The binder covers a largely hydrophobic patch of helices, strands and loops, edged by lysines, on an SMI1/KNR4 family protein from Enterobacterales.

Target sequence: MTSVYGLPLVDELSYLLTKKNGFYGFESALRVFPYETVSEEIGLIDWNNSELWIDSYENMAKDALFFAEDIFGNQFCLKGDYIYTFDPETGLFDKLAENINEWCGIILQDYEVLTGYSLAHSWQKINGPIQSGYRLIPKIPFVAGGEYKLENLYLARSFEAMRIRANFALQIRNISDGESIKIGITD

Starting minibinder, 66 residues: MEILKGKSKELEKYIKFLEEQGISPEDIKEHLKETIEFIQNIYGNPSEDDIEILLIFIDILNKIIL

Computed backbone of the complex, before any changes:
């Protein structure tokens, strides 16, 4: 059985969701998806329906259960035996934690980096609360030299941003295959 | 510590939860001091929702440690 809902850490994730089923924490910087979609709040099941954004990454985002995201739309997911981050700009996974308990500890220890709290706080101080389902997306991708500054951020609906960013991640993958790209400033 | 003591509904619920788990009064007091300092360092003036979410993370972390 290859379903991501059978991954080893699913029971630990379920325990987190029984404590509070979906939430925005650290002043909107961290979003933990509720299990099912409720009204306008997209749930974990719909977020992981491959047609929403995962298929836009072709094979790069397969075999993971995405359960949370930071302010920039970087994903936290269950994959294999561990918790990984998924970088939407590159389509790459990086191991972060051995289990949900460690993930909670790492988030608490380093929330400014792992959620993007400082920029989420600064942006909302100027612009007001971030609407549910929205994230702060770089105008110039971070991996392409875009700075972590308010001037390089715009508000976008998270799943739409993932679809668009998949195009950039596929281009980066193609560079690794020996192709060249022009450095684009913006769309 | 004193800013949040007796002013947070979520913190009072958490204390009762720890008591129900059989944790000693001394351990609860020390843990609570650390927890309140941490919450205040992050937010300065946290909402009840901010406190609730942090306490959930702390509880899950401490399930292994406590």
């Amino acid at each position: 059985m290859t379903s991501v809902y059978g991954l080893p850490l699913v029971d630990e994730l379920s325990y987190l969701l029984t404590k509070k089923n979906g939430f925005y924490g650290f002043e909107s910087a961290l979003r933990v998806f509720p299990y099912e979609t409720v009204s306008e709040e997209i749930g974990l099941i719909d977020w992981n329906n491959s047609e929403l954004w995962i298929d836009s990454y072709e094979n790069m985002a397969k075999d993971a259960l995405f359960f949370a995201e930071d302010i920039f739309g970087n994903q936290f997911c269950l994959k294999g035996d561990y918790i990984y981050t998924f970088d939407p700009e590159t389509g790459l996974f990086d191991k972060l934690a051995e289990n949900i308990n460690e993930w909670c500890g790492i988030i608490l220890q380093d929330y400014e980096v792992l959620t993007g709290y400082s920029l989420a706080h600064s942006w909302q101080k100027i612009n007001g609360p971030i609407q549910s389902g929205y994230r702060l997306i770089p105008k110039i991708p971070f991996v392409a030299g875009g700075e972590y500054k308010l001037e390089n951020l715009y508000l976008a609906r998270s799943f739409e941003a993932m679809r668009i960013r998949a195009n950039f991640a596929l281009q980066i993958r193609n560079i690794s295959d020996g192709e060249s790209i022009k450095i684009g400033i913006t769309d | 510590m004193e800013i949040l003591k007796g002013k947070s509904k979520e913190l009072e619920k958490y204390i009762k939860f720890l008591e129900e788990q059989g944790i000693s009064p001394e351990d609860i007091k020390e843990h609570l001091k650390e927890t309140i300092e941490f919450i205040q360092n992050i937010y300065g003036n946290p909402s009840e929702d901010d406190i609730e979410i942090l306490l959930i993370f702390i509880d899950i972390l401490n399930k292994i440690i406590l």

The binder's third helix makes most of the initial contacts, helped by its second helix and the connecting loop. All replacements are in the binder. Structures and binding effects here are computed predictions, not experimental findings.

## Step 1

What does p.Ile60Val/p.Lys63Trp/p.Ile64Ser do to the starting design?

Result: It is predicted to weaken binding. Valine, a carbon shorter than isoleucine, still meets target Tyr15, Asn101 and Cys104 but loses Leu16 and the backbone hydrogen bond to Asn101. Binder positions 63 and 64 make little contact before or after, so the shorter side chain is a plausible cause.

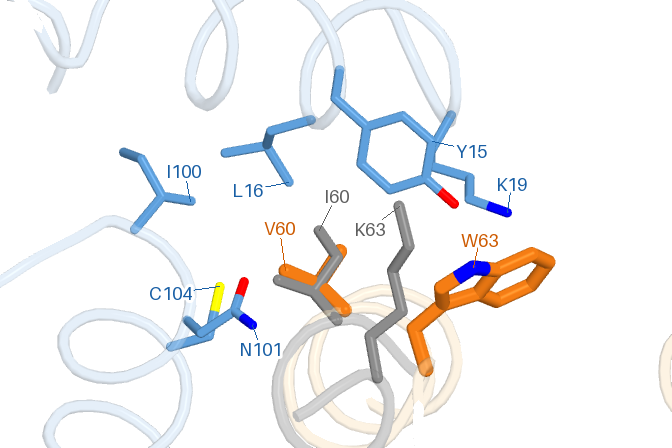
p.Ile60Val/p.Lys63Trp near target Tyr15, Leu16 and Asn101, with old side chains gray, new ones orange and target residues blue. Throughout, dashed lines are the polar contacts of just the one model drawn; the description keeps to bonds found in a majority of the models.

## Step 2

How does the starting design respond to p.Leu11Phe/p.Ile42Tyr/p.Ile53Gly?

Result: Predicted affinity is far lower. Originally, binder Ile42 rests against target Tyr111, and binder Ile53 against target Lys20, Phe23 and Gly25. Glycine removes a packing side chain and may loosen the third helix, but the variant cannot be placed reliably enough to check.

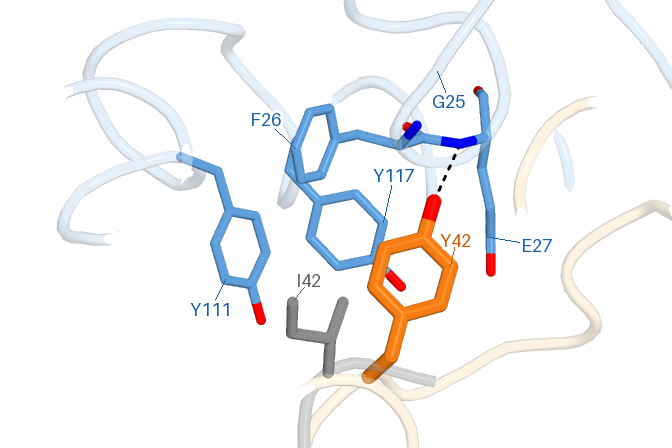
p.Ile42Tyr with target Phe26, Tyr111 and Tyr117.

## Step 3

What follows from p.Phe38Met/p.Ile60Trp/p.Ile64Lys?

Result: This is a poorer predicted binder than the start. The binder shifts, position 38 leaves target Leu108, and position 60 loses all its steady contacts. Tryptophan may be too bulky for the space beside target Leu16 and Cys104.

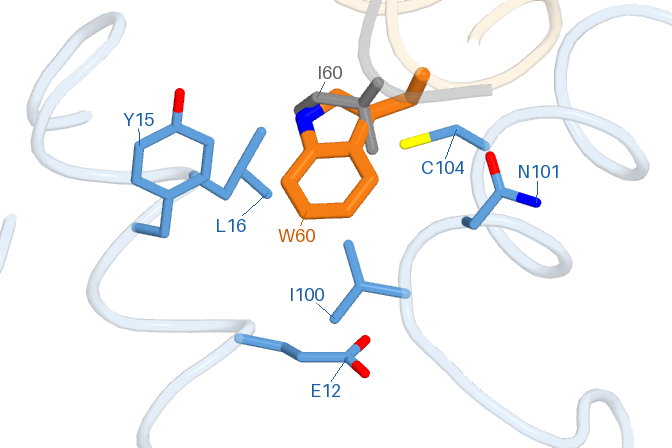
p.Ile60Trp with target Tyr15, Leu16 and Cys104.

## Step 4

How does p.Phe38Ser/p.Tyr43Gln/p.Ile58Val compare with the start?

Result: It is predicted to destabilize the complex greatly. No dependable binding arrangement emerges. Two aromatic rings give way to polar groups, which may cost binder position 38 its packing with target Leu108, and position 43 its hold on target Phe26 and Glu27.

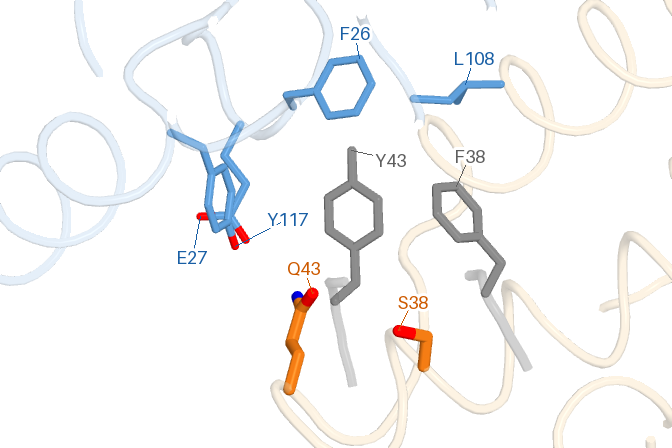
p.Phe38Ser/p.Tyr43Gln laid onto the earlier pose, with target Phe26, Glu27 and Leu108.

## Step 5

What is the effect of p.Phe38Met/p.Tyr43Asp/p.Ile53Leu?

Result: Predicted affinity is about unchanged, and the start remains the best design so far. The binder sits differently: its Met38 and Asp43 make no lasting contact, and its Leu53 only grazes target Leu108. The contacts do not explain why losing the original packing costs so little.

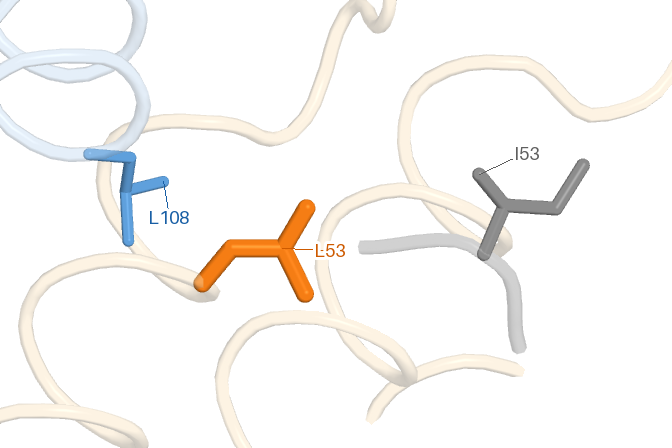
p.Ile53Leu near target Leu108, with the old binder laid onto the new pose.

## Step 6

What happens with p.Leu54Ile/p.Leu61Ile/p.Ile64Ala?

Result: These third-helix replacements are predicted to strengthen binding and are carried forward. Binder position 54 moves from target Phe26 to Leu108, position 61 adds target Cys104 to its contact with Gly105, and position 64 now meets target Asn101. Binder Asp50 gains a hydrogen bond to the target Phe26 backbone, while binder Ile60 loses its backbone bond to target Asn101. The reshaped nonpolar face may seat the helix better, though no single replacement can be credited.

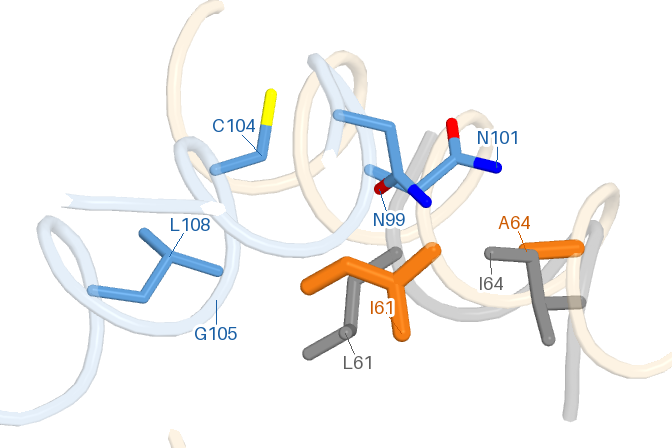
p.Leu61Ile/p.Ile64Ala with target Asn101, Cys104 and Gly105.

## Step 7

How does p.Ile60Thr/p.Ile61Asn/p.Lys63Phe affect the step 6 design?

Result: It is predicted to diminish binding. Binder Thr60 forms a hydrogen bond with target Lys19, and binder Asn61 with the target Asn101 backbone. However, position 60 lets go of target Tyr15 and Leu16, and position 63 also leaves Tyr15. The new polar bonds apparently do not repay the lost hydrophobic packing.

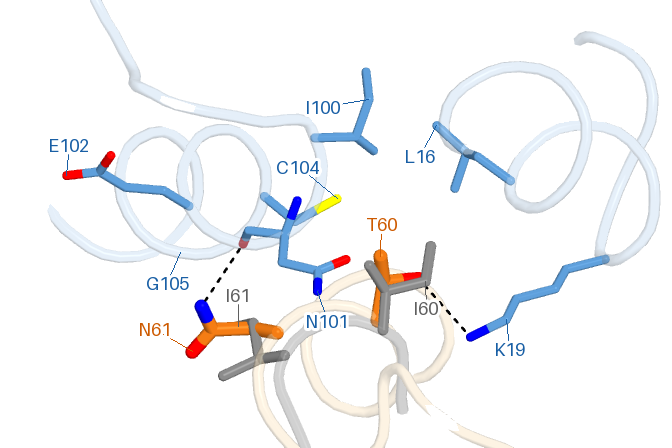
p.Ile60Thr/p.Ile61Asn with target Lys19, Asn101 and Cys104.

## Step 8

Where does p.His31Gln/p.Glu52Asp/p.Ile53Thr leave predicted affinity?

Result: Predicted affinity is lower than for the step 6 design. Binder Asp52 keeps the salt bridge to target Lys20, and binder Thr53 touches target Gly25 and Phe26 as well as Phe23. Polar bonds also appear elsewhere, so the contacts do not explain the decline. Burying threonine's hydroxyl is one possible cost.

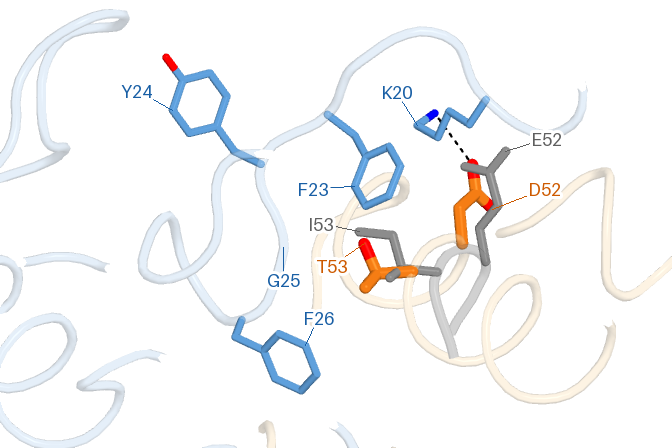
p.Glu52Asp/p.Ile53Thr with target Lys20, Phe23 and Phe26.

## Step 9

What comes of p.Asp50Ile/p.Ile56Tyr/p.Lys63Trp?

Result: The variant is a much poorer predicted binder than the best design so far. It docks differently, with position 50 trading its hydrogen bond to target Phe26 for packing around Asn101, Cys104 and Gly105. Binder position 56 leaves target Lys19 and Lys20, and position 63 leaves target Tyr15. The lost bond and added bulk may both disfavor the earlier arrangement.

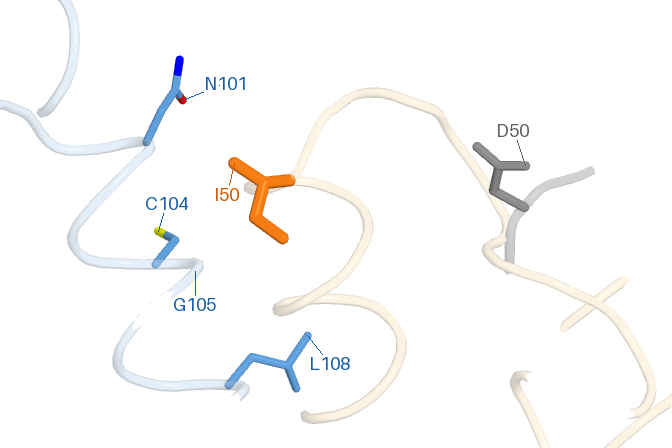
p.Asp50Ile near target Asn101, Cys104 and Gly105, with the old binder laid onto the new pose.

## Step 10

How does the step 6 design fare with p.Ile54Leu/p.Ile60Leu/p.Ile61Leu?

Result: The set is predicted to weaken binding sharply. Binder positions 54 and 61 revert to their starting residues and contacts, and binder Leu60 loses target Asn101. Also gone are binder Asp59's salt bridge to target Lys19 and binder Lys63's contact with target Tyr15. Since leucine and isoleucine are isomers, the position of the branch probably matters here.

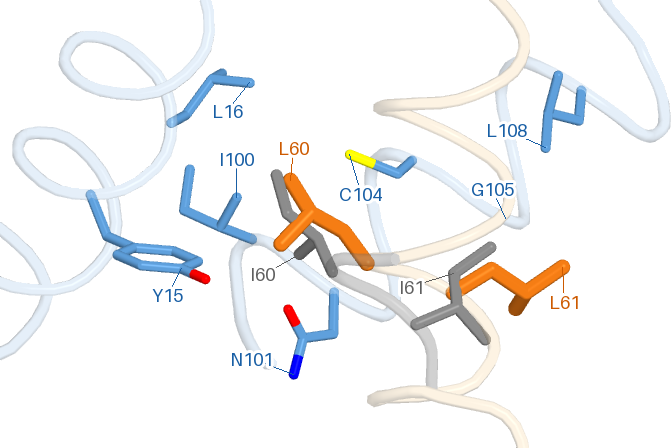
p.Ile60Leu/p.Ile61Leu with target Leu16, Asn101 and Cys104.

## Step 11

What does p.Asp50Trp/p.Ile53Leu/p.Ala64Thr do?

Result: Predicted affinity is far lower than for the step 6 design. Beforehand, these positions touch target Phe26, Phe23 and Asn101, respectively. The variant's placement is uncertain, so crowding by tryptophan and loss of aspartate's hydrogen bond are only possible explanations.

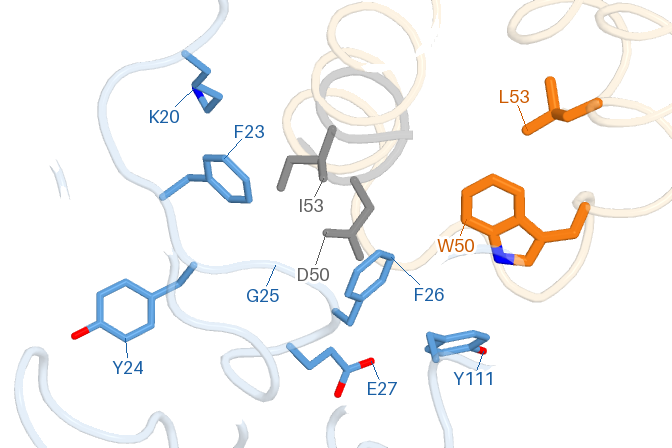
p.Asp50Trp/p.Ile53Leu laid onto the earlier pose, with target Phe23 and Phe26.

## Step 12

How does p.Gly44Ser/p.Glu52Asp/p.Ile58Leu compare with the step 6 design?

Result: It is predicted to boost binding greatly, giving a new best design so far. Binder Leu58 settles against target Leu108, which isoleucine only brushes. Binder Ser44, like the glycine before it, has no steady contact, and binder Asp52 loses the salt bridge to target Lys20.

Elsewhere, binder Glu10 gains a salt bridge to target Lys19, and binder Phe38 and Ile42 reach target Tyr111 and Phe26, respectively, while binder positions 50, 54 and 63 give up contacts. Closer hydrophobic packing may outweigh the losses. p.Glu52Asp also appears in step 8, with the opposite outcome, so its own contribution is unclear.

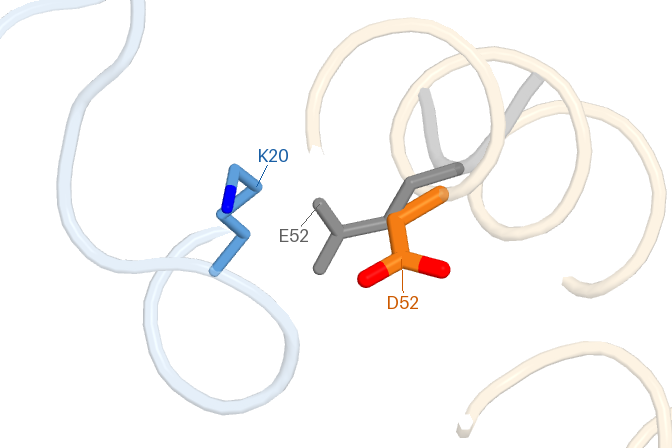
p.Glu52Asp with target Lys20.

## Step 13

What does p.Asn45Asp/p.Leu58Phe/p.Asp59Met do to the step 12 design?

Result: It is predicted to destabilize the complex. Binder Phe58 still meets target Leu108, but binder Met59 loses aspartate's hydrogen bond to target Tyr15. The salt bridge from binder Glu10 to target Lys19 also disappears, suggesting that this polar rim suits an acidic side chain better.

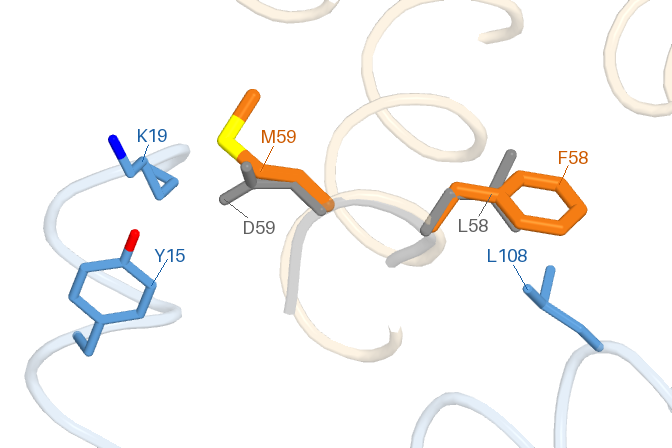
p.Leu58Phe/p.Asp59Met with target Tyr15, Lys19 and Leu108.

## Step 14

What is the outcome of p.Ile42Tyr/p.Tyr43Pro/p.Phe57Leu?

Result: This is a far poorer predicted binder than the step 12 design. Binder Leu57 gains target Phe26 but misses Phe23, Trp103 and Ile107, which the larger phenylalanine reaches. Binder positions 42 and 43 lose their hydrogen bonds to target Tyr117 and Phe26, respectively. Both an underfilled pocket and an altered loop may contribute.

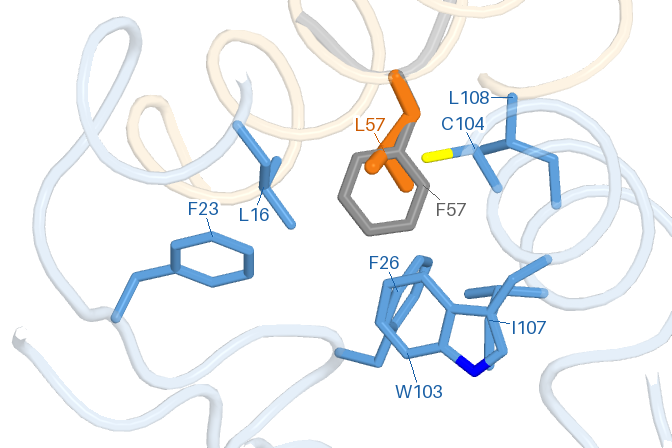
p.Phe57Leu with target Phe23, Trp103 and Ile107.

## Step 15

How does the step 12 design respond to p.Ile42Tyr/p.Tyr43Pro/p.Asp59Met?

Result: Predicted affinity is much lower. Binder positions 42 and 43 again lose their hydrogen bonds, and position 59 leaves target Tyr15; new polar contacts elsewhere apparently do not compensate. With binder Phe57 retained, suspicion falls on the pair shared with step 14, perhaps because tyrosine adds bulk and proline constrains the loop.

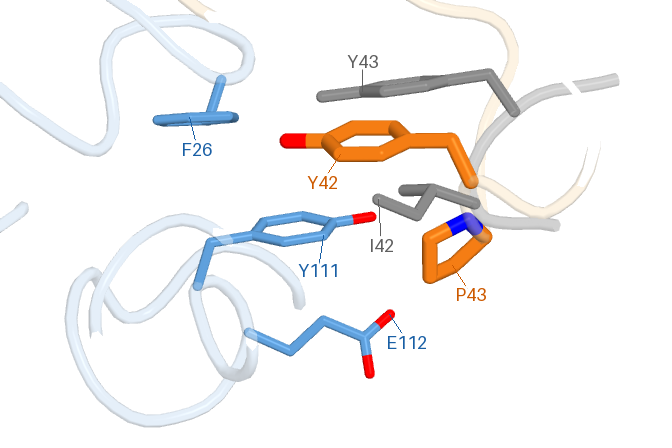
p.Ile42Tyr/p.Tyr43Pro near target Phe26 and Tyr111, with the old binder laid onto the new pose.

## What the predictions favor

The best design overall comes from step 12 and is a far better predicted binder than the start. It carries p.Gly44Ser/p.Glu52Asp/p.Leu54Ile/p.Ile58Leu/p.Leu61Ile/p.Ile64Ala.

Final sequence: MEILKGKSKELEKYIKFLEEQGISPEDIKEHLKETIEFIQNIYSNPSEDDIDIILIFLDIINKAIL

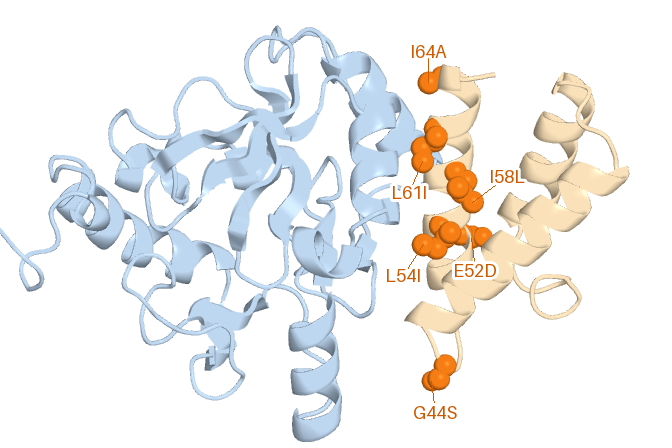
The final complex, with the target pale blue, the binder pale orange and side chains that differ from the start as orange spheres.

Because replacements always come in groups, preferences at single positions are inferences. The predictions favor a closely fitted hydrophobic face on the binder's third helix: aromatic Phe57 against target Phe23, Trp103 and Ile107, and branched Ile60 against target Tyr15, Leu16 and Cys104. Binder Ile53, Ile54, Ile56, Leu58, Ile61 and the small Ala64 complete that face.

Alongside it, they favor binder Phe38, Ile42 and Tyr43 covering target Leu108, Tyr111, Tyr117 and Phe26. At the rim, acidic binder Glu10, Asp49 and Asp59 pair with target Lys19, Lys20 and Tyr15, respectively.

In the binder, the predictions argue against replacing Ile60, even with leucine or valine, and against glycine or threonine at 53, methionine at 59, tyrosine at 42 and proline at 43.